Researcher: The site on zebrafish 8-oxo-dGDP phosphatase NUDT18 mixes greasy side chains with charged and polar groups, so a binder must bury the former without leaving the latter short of partners.

The target sequence is MDSQSSILEENLEKILRGEGLEFDSVAEQVDPVTLRKNVCYIVGAVIFNSKEEVLMVQEAKRECYGRWYLPAGRMEECESILEALQREVREEAGIDCQPITLLLVQEQGPRWVRFIFLAEETGGSLKTTAEADDESLQAHWWDRKSPLPLRAHDILSLIDAGLKYRRNPWFPVTQPVDFPCHVVCQRLFLTFISSRADADDRLWLLMSNNNTSHHPRLPIVVSFRTYISKAVSKLIEDCMPSSYISVHIRGILGVQHNGRIPGKTDGICFNTLVLLENTEEGAEIGSPPSLETDCYRWQEVTNQGLKAKIIERIKDGSVLPFQSL

The starting minibinder, 81 residues long, is SEKVVITIIVEGSPEEIREFLKRVDEIAQGLPLWYVVIQEGNRVWIEIRGDPEEVKKLAEEILRIARELGLKVEVEIEVEK

The two are predicted to dock like this:
Amino acid sequence: MDSQSSILEENLEKILRGEGLEFDSVAEQVDPVTLRKNVCYIVGAVIFNSKEEVLMVQEAKRECYGRWYLPAGRMEECESILEALQREVREEAGIDCQPITLLLVQEQGPRWVRFIFLAEETGGSLKTTAEADDESLQAHWWDRKSPLPLRAHDILSLIDAGLKYRRNPWFPVTQPVDFPCHVVCQRLFLTFISSRADADDRLWLLMSNNNTSHHPRLPIVVSFRTYISKAVSKLIEDCMPSSYISVHIRGILGVQHNGRIPGKTDGICFNTLVLLENTEEGAEIGSPPSLETDCYRWQEVTNQGLKAKIIERIKDGSVLPFQSL
Amino acid sequence: SEKVVITIIVEGSPEEIREFLKRVDEIAQGLPLWYVVIQEGNRVWIEIRGDPEEVKKLAEEILRIARELGLKVEVEIEVEK
């Protein structure tokens, strides 16, 4: 049997589980991003107690003094995303926490990315006014009903997402994994589904034809300016010159970050599930769009179990949401 | 040669977005332009690249459709080298 095909299938399974793949930097000549210069990463926590009250902190910052928000803050040098979350919750609320899953990744390009987590309390005690400092004035459990002067109302949908996930998870637990990355990028799980009236769906993935690696690899697109999710348009321009391509960003399968070496590993790789659609009316497409470069190829997924898993994730939207603001 | 890139960003309900995209597809077919539609929830980017006059024509029609449907719209323009 073809050992290349087995390795590919194993790698696809790892990504579907939210595990990472080692980031191969051989072909990329882009300068590393640097925390505090080119990128800003924010962590925020949704934590409920047994009464479904949500952990809130009272802001100490001048512009929002005395207003309430989720525990949240900027990542610091040499931190993993999970370490930043635990540090912020401890500093602002006095609570130790265990992350359960990402609920949402929000972005306005590489200069602003926010990671919202569902987490559970594991220790500590609520910060009181006697412990007030520059991080926060105090912390309380909020019943989500009583009037509370909020810093901003954007957190209401985040809290609702946390409740929804607790009650009925709709995507697998997804947490950042410890893999270094020097740029902000997406590894594209870029799919095309071929449907015929009288046959089962066929599934195609876009693969790189990079001969410097012994293993097939998924395409990577680097983000420089505006929305991270939009960077896929560059790849479409490079390899699929059609007048109209509909690209559906389904969400995130996994997040890779390390942060260990400032200025070298401050990047993030998002493993992103993307669906291409032909939006022409009444069209049945038996084959994926033609490629006008030999840098990529379409690979049919013939393993029935793997195909079914991928199609289910696409059709059910069973992925971590990726929200451009 | 230099091209113009226009990005039209539209937000609306799922129903409004579906109707918007249908109408955009109808006016864009056969034009000698590169464009791509990227959808993320209720937010859609239409990125149009090409000759400035052709890009302008298509962008104006897309904006007209968006106004008729009452959608929230933003426009970004850049010159690509």
């Amino acid at each position: 049997m073809d050992s290349q095909s087995s390795i590919l299938e194993e790698n696809l399974e790892k990504i579907l589980r939210g595990e990472g793949l080692e980031f191969d930097s051989v072909a990329e000549q882009v300068d590393p991003v640097t925390l505090r210069k080119n990128v800003c990463y924010i962590v925020g926590a949704v934590i409920f107690n047994s009464k479904e009250e949500v952990l809130m902190v009272q802001e100490a910052k001048r512009e929002c003094y005395g207003r309430w928000y989720l525990p949240a803050g900027r990542m610091e040098e040499c931190e993993s995303i999970l370490e930043a979350l635990q540090r912020e919750v401890r500093e602002e609320a006095g609570i130790d926490c265990q992350p359960i899953t990402l609920l949402l990744v929000q972005e306005q390009g590489p200069r602003w990315v926010r990671f919202i987590f569902l987490a559970e309390e594991t220790g500590g005690s609520l910060k009181t006014t006697a412990e007030a400092d520059d991080e926060s004035l105090q912390a309380h459990w909020w019943d989500r009903k009583s009037p509370l002067p909020l810093r901003a109302h954007d957190i209401l949908s985040l809290i609702d997402a946390g409740l929804k996930y607790r009650r009925n998870p709709w995507f697998p637990v997804t947490q950042p994994v410890d893999f270094p990355c020097h740029v902000v990028c997406q590894r594209l799980f870029l799919t095309f589904i071929s449907s015929r009236a009288d046959a089962d769906d066929r599934l195609w993935l876009l693969m790189s034809n990079n001969n410097t690696s012994h293993h097939p690899r998924l395409p990577i697109v680097v983000s420089f300016r505006t929305y991270i999710s939009k960077a896929v348009s560059k790849l479409i321009e490079d390899c699929m010159p059609s007048s109209y391509i509909s690209v559906h960003i389904r969400g995130i399968l996994g997040v890779q970050h390390n942060g260990r070496i400032p200025g070298k590993t401050d990047g993030i790789c998002f493993n992103t599930l993307v669906l291409l659609e032909n939006t022409e009316e009444g069209a049945e497409i038996g084959s994926p769009p033609s490629l006008e470069t030999d840098c990529y190829r379409w690979q049919e997924v013939t393993n029935q179990g793997l195909k079914a898993k991928i199609i289910e994730r696409i059709k059910d939207g069973s992925v971590l949401p990726f929200q451009s603001l | 040669s230099e091209k113009v890139v226009i990005t039209i960003i539209v937000e609306g309900s799922p129903e409004e977005i579906r109707e918007f995209l249908k109408r955009v597809d109808e006016i864009a077919q056969g034009l000698p332009l590169w464009y791509v539609v990227i959808q993320e929830g209720n937010r859609v980017w239409i990125e149009i690249r090409g000759d400035p006059e052709e890009v302008k024509k298509l962008a104006e029609e897309i904006l007209r459709i968006a106004r008729e449907l009452g959608l929230k719209v933003e426009v970004e323009i850049e010159v690509e080298k």

Modeller: Every structure and outcome here is computed, and none reflects a measured affinity.

Researcher: Characterise the predicted outcome of W45Y, in the binder's third strand.

Modeller: Improved binding is predicted. The start cannot be placed reliably on the target, whereas Tyr45 now rests against target Tyr227 and Lys230 and hydrogen-bonds to Ser229 and Ser324. A ring tipped with a hydroxyl plausibly suits this partly polar patch. The edit is kept.

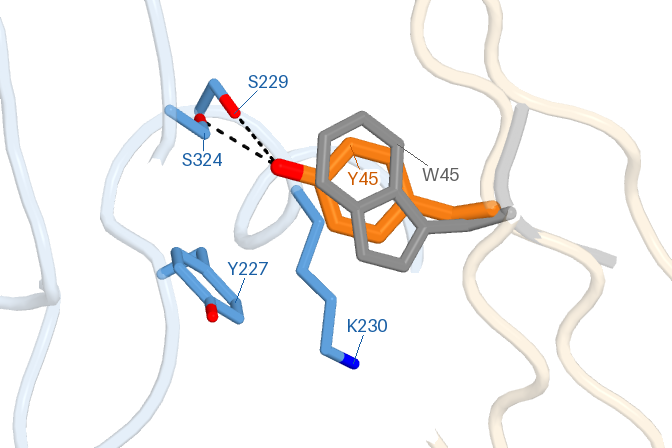
W45Y, with the old side chain gray, the new one orange, and target Tyr227, Ser229, Lys230 and Ser324 blue. Only one of the repeated predictions is pictured each time, with dashes for its possible hydrogen bonds; the discussion ignores those that don't recur across predictions.

Researcher: Does Q29W, in a binder loop, weaken or strengthen binding?

Modeller: It weakens predicted binding. Gln29 has no consistent partner, while Trp29, in a different pose, meets target Ile42, Ala72, Gly73, Arg74 and Arg151. The large ring may favor a competing placement. Gln29 stays.

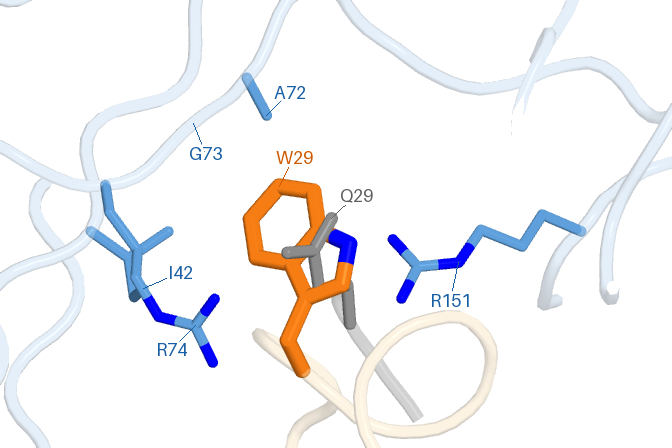
Q29W, with the old binder overlaid on the new pose, beside target Ile42, Ala72, Gly73, Arg74 and Arg151.

Researcher: Report the expected outcome of R43N, in the third strand, relative to the running best.

Modeller: Likely much impaired. Arg43 lies against target Ser324 and Leu325 and hydrogen-bonds to the Ser324 backbone. With asparagine, which may be too short to reach them, no dependable pose emerges. The edit is dropped.

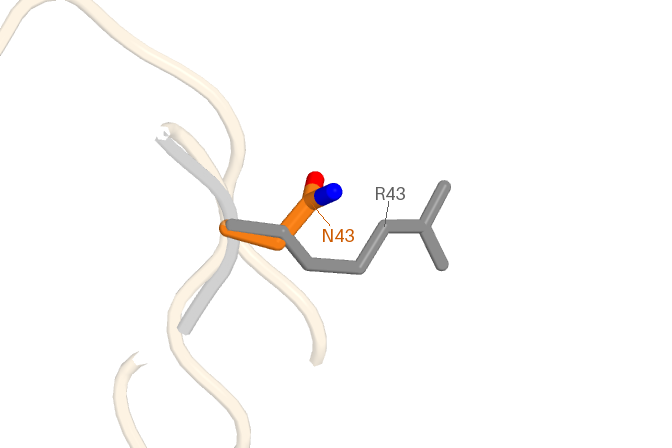
R43N, with the old binder overlaid on the new pose and no target residue near enough to draw.

Researcher: Choose a label for I38N, in the second strand: beneficial, detrimental or neutral.

Modeller: Detrimental, by prediction. Ile38 nestles among target Lys230, Ser233, Val247 and Ile249, and with Asn38 the placement becomes uncertain. A polar amide probably makes a poor cover for that valine and isoleucine, so Ile38 remains.

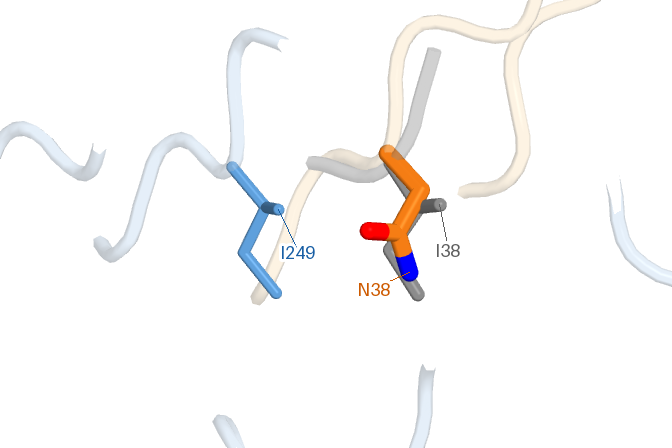
I38N, with the old binder overlaid on the new pose, near target Ile249.

Researcher: Describe how W34M, on the same strand, binds compared with the running best.

Modeller: It is modelled to bind far more weakly. Trp34 covers target Ile236, Glu237 and Pro241 and hydrogen-bonds to the Pro241 backbone. The methionine variant has no convincing pose, perhaps because that side chain lacks both the broad face and the hydrogen-bond donor. Trp34 stays.

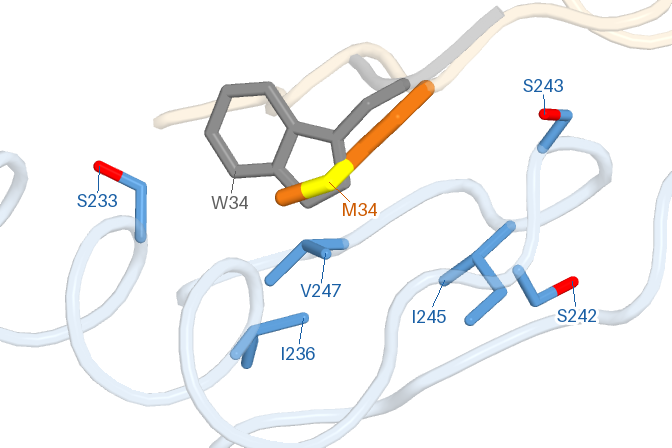
W34M, with the old binder overlaid on the new pose, near target Ser233, Ile236, Ile245 and Val247.

Researcher: Characterise the outcome of the loop edit Q29K.

Modeller: Improved binding is expected. Where Gln29 has no lasting contact, Lys29 forms a salt bridge with target Glu281, so its reach and positive charge probably account for the gain. It joins Tyr45 in the running best.

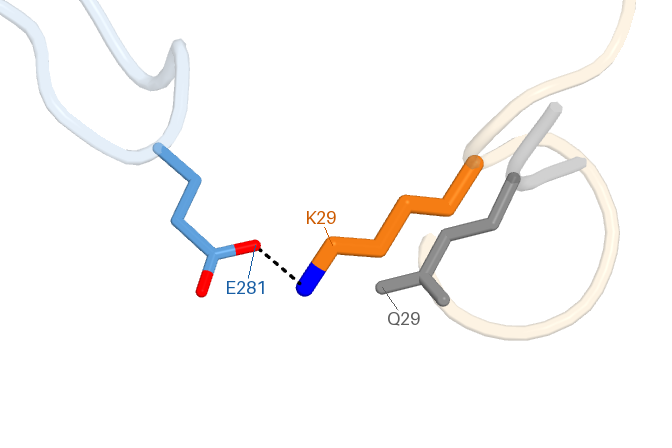
Q29K beside target Glu281.

Researcher: Does K29Y weaken or strengthen binding?

Modeller: It greatly weakens predicted binding. Tyrosine cannot form the salt bridge with target Glu281, and the pose becomes unreliable. Uncharged glutamine supports a pose here, so lost charge seems only part of the cause. As with tryptophan, aromatic bulk may be unwelcome. Lys29 is retained.

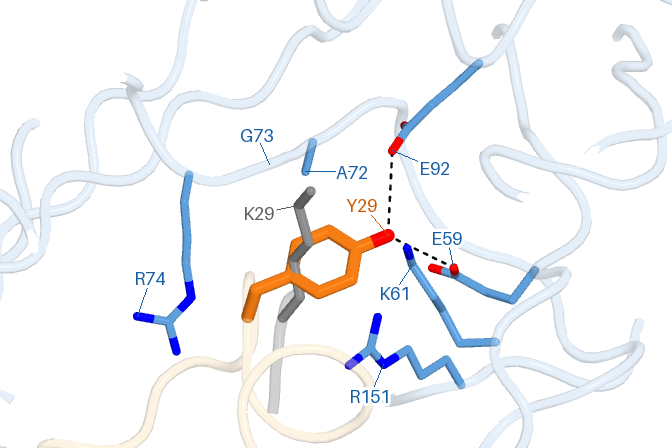
K29Y, with the old binder overlaid on the new pose, near target Glu59, Lys61, Arg74, Glu92 and Arg151.

Researcher: Report the expected outcome of T7E/W34I/Y35W, across the first and second strands.

Modeller: Likely impaired relative to the running best. Glu7 replaces threonine's hydrogen bond and packing at target Lys230 with a salt bridge. Ile34 keeps target Glu237 but loses Ile236 and Pro241. Position 35 leaves target Tyr244 for Ser246, its backbone now pairing with Ile245 and Val247.

The pose shifts, and although binder Lys3 gains a salt bridge to target Glu237, binder Val37 loses its backbone bond to target Ile245. This suggests that the strand slips along its partner, but no single edit can be blamed. None is kept.

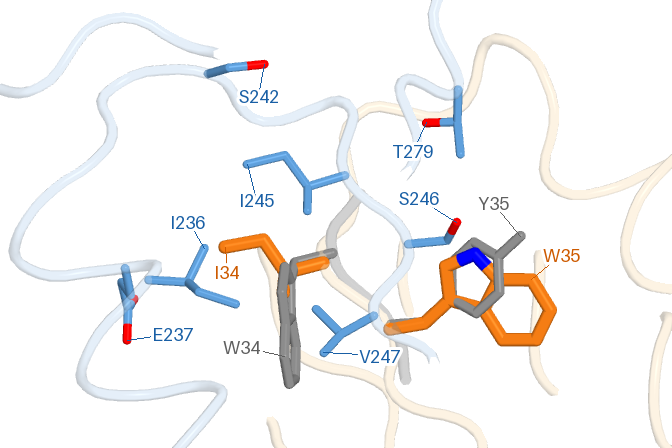
W34I/Y35W, with the old binder overlaid on the new pose, near target Ile236, Glu237, Ile245, Ser246 and Val247.

Researcher: Which label fits T7Q/W34N/R43N/E74I, with an edit in each strand?

Modeller: Strongly detrimental, in the prediction. No trustworthy pose remains. In the running best, binder Thr7 hydrogen-bonds to target Lys230 and binder Glu74 to target Tyr227, while Trp34 and Arg43 grip the target around Pro241 and Ser324. R43N is damaging alone and may contribute, but this step cannot separate the edits. All are discarded.

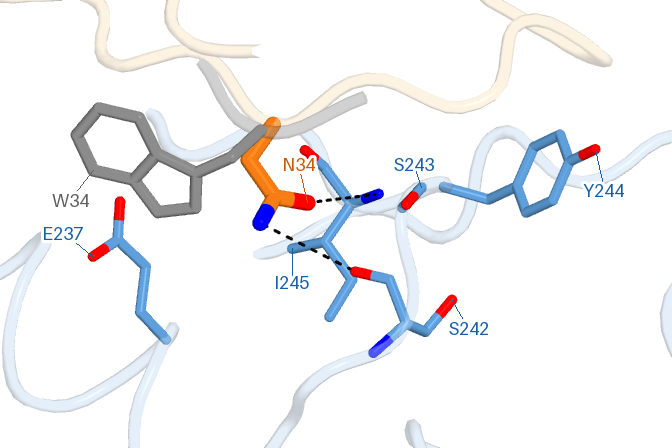
W34N, with the old binder overlaid on the new pose, near target Glu237, Ser242, Ser243, Tyr244 and Ile245.

Researcher: Describe how V36T, in the second strand, compares with the running best.

Modeller: It is predicted to bind much more weakly. Val36 touches target Ile245, whereas the threonine variant finds no settled position. The side chains are similar in shape, so the likely cost is putting a hydroxyl where a methyl meets hydrocarbon. Val36 stays.

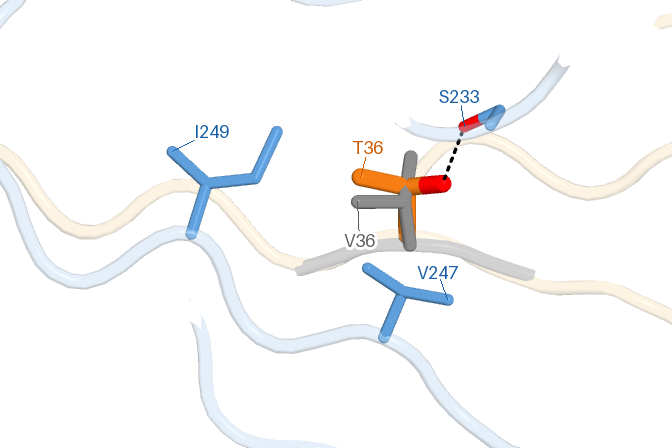
V36T, with the old binder overlaid on the new pose, near target Ser233, Val247 and Ile249.

Researcher: Characterise the outcome of V5R/D25E/Y35V/Q39R.

Modeller: Greatly improved binding is predicted. Neither Val5 in the first strand nor Asp25 in the first helix has a regular partner, but Arg5 forms a salt bridge with target Glu237, and Glu25 leans on target Tyr244. In the second strand, Val35 keeps tyrosine's contact with Tyr244 and adds backbone pairing with target Ser243 and Ile245. Arg39, like glutamine, pairs with the backbone of target Val247 and Ile249 and touches His248.

Binder Ala28 also reaches Tyr244 and Lys29 meets target Thr279, while some contacts lapse, including Val36 with Ile245. Longer strand pairing and charge matching could both help, though no edit is isolated. All four are carried forward.

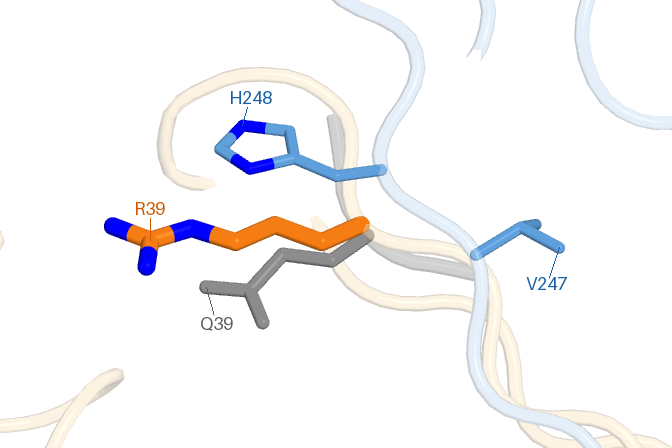
Q39R beside target Val247 and His248.

Researcher: Does W34R weaken or strengthen binding?

Modeller: Neither; predicted binding is about steady. Trp34 now covers target Ile236, Glu237 and Pro241 and hydrogen-bonds to the Met240 backbone. Arg34 touches target Pro241, bonds to its backbone and adds a salt bridge with Glu292. Given the methionine result, a large side chain that donates a hydrogen bond may matter more than aromaticity. The running best keeps Trp34.

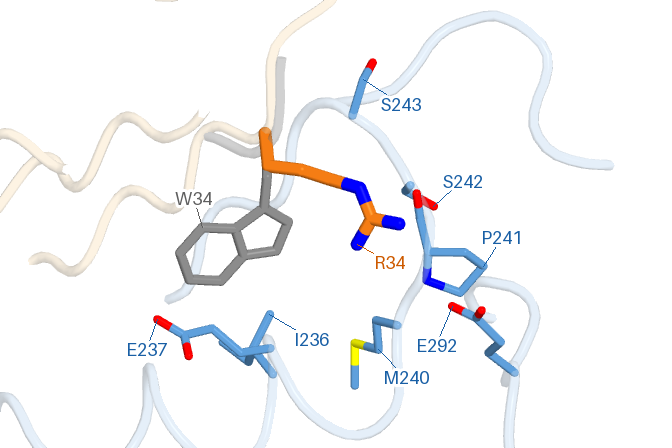
W34R among target Ile236, Glu237, Met240, Pro241 and Glu292.

Researcher: Report the expected outcome of R39L.

Modeller: Likely comparable to the running best. Leu39 preserves the backbone bonds to target Val247 and Ile249 and the contact with His248. This position seems to work mainly through its backbone, so its charge is unlikely to explain the earlier gain. Arg39 remains.

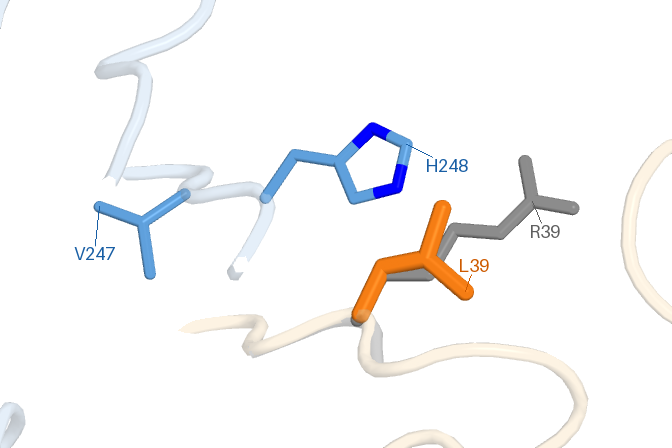
R39L beside target Val247 and His248.

Researcher: Choose a label for R39F/Y45Q.

Modeller: Detrimental, as modelled. Phe39 retains arginine's contacts. Gln45 touches and hydrogen-bonds to target Ser229, but gives up tyrosine's contacts with Tyr227, Lys230 and Ser324. Losing that ring is the more obvious suspect, although neither edit appears alone. Both are dropped.

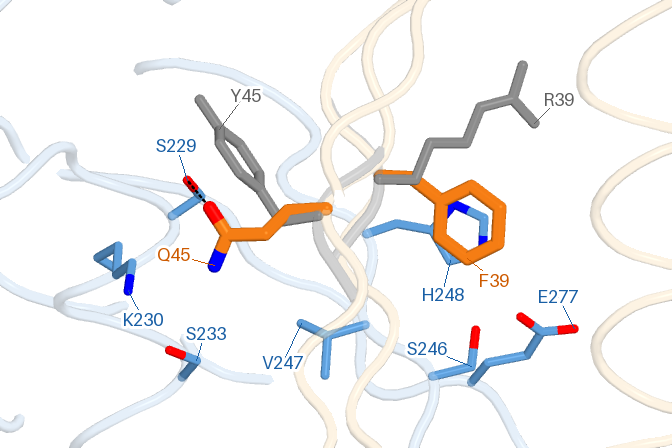
R39F/Y45Q near target Ser229, Lys230, Ser233, Val247 and His248.

Researcher: Which design is best overall?

Modeller: The one carrying V5R/D25E/Q29K/Y35V/Q39R/W45Y, which has a confidently modelled interface and is predicted to bind far better than the start.

Its sequence is SEKVRITIIVEGSPEEIREFLKRVEEIAKGLPLWVVVIREGNRVYIEIRGDPEEVKKLAEEILRIARELGLKVEVEIEVEK

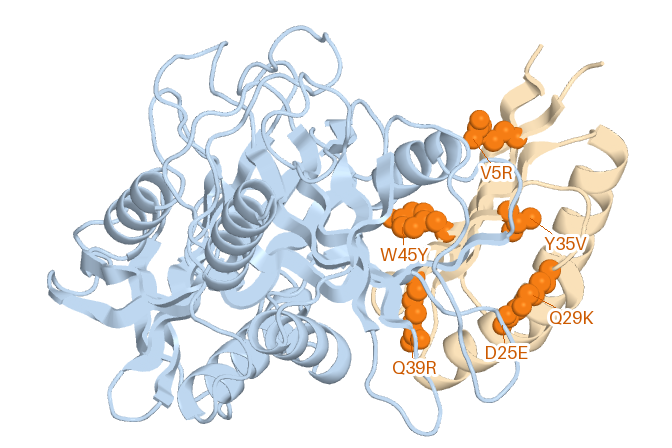
The whole final complex, with the target pale blue, the binder pale orange and side chains that differ from the start as orange spheres.

Researcher: What does this target want from a binder?

Modeller: The predictions favor a strand whose backbone, at binder positions 35, 37 and 39, pairs with the target from Ser243 to Ile249. Along it they favor nonpolar Val36 and Ile38 and a large hydrogen-bond donor, tryptophan or arginine, at 34, while 39 accepts arginine or leucine. On the neighboring strand, long Arg43 and aromatic Tyr45 engage the target around Tyr227 and Ser324.

Lysine is the preferred residue of those tried at 29, near target Thr279 and Glu281. The best model also matches binder Arg5 and Arg49 with target Glu237, and binder Glu47 with target Lys230, though their separate worth is untested. The predictions argue against aromatic rings at 29, methionine at 34, small polar residues at 36 or 38, and shortening Arg43 to asparagine.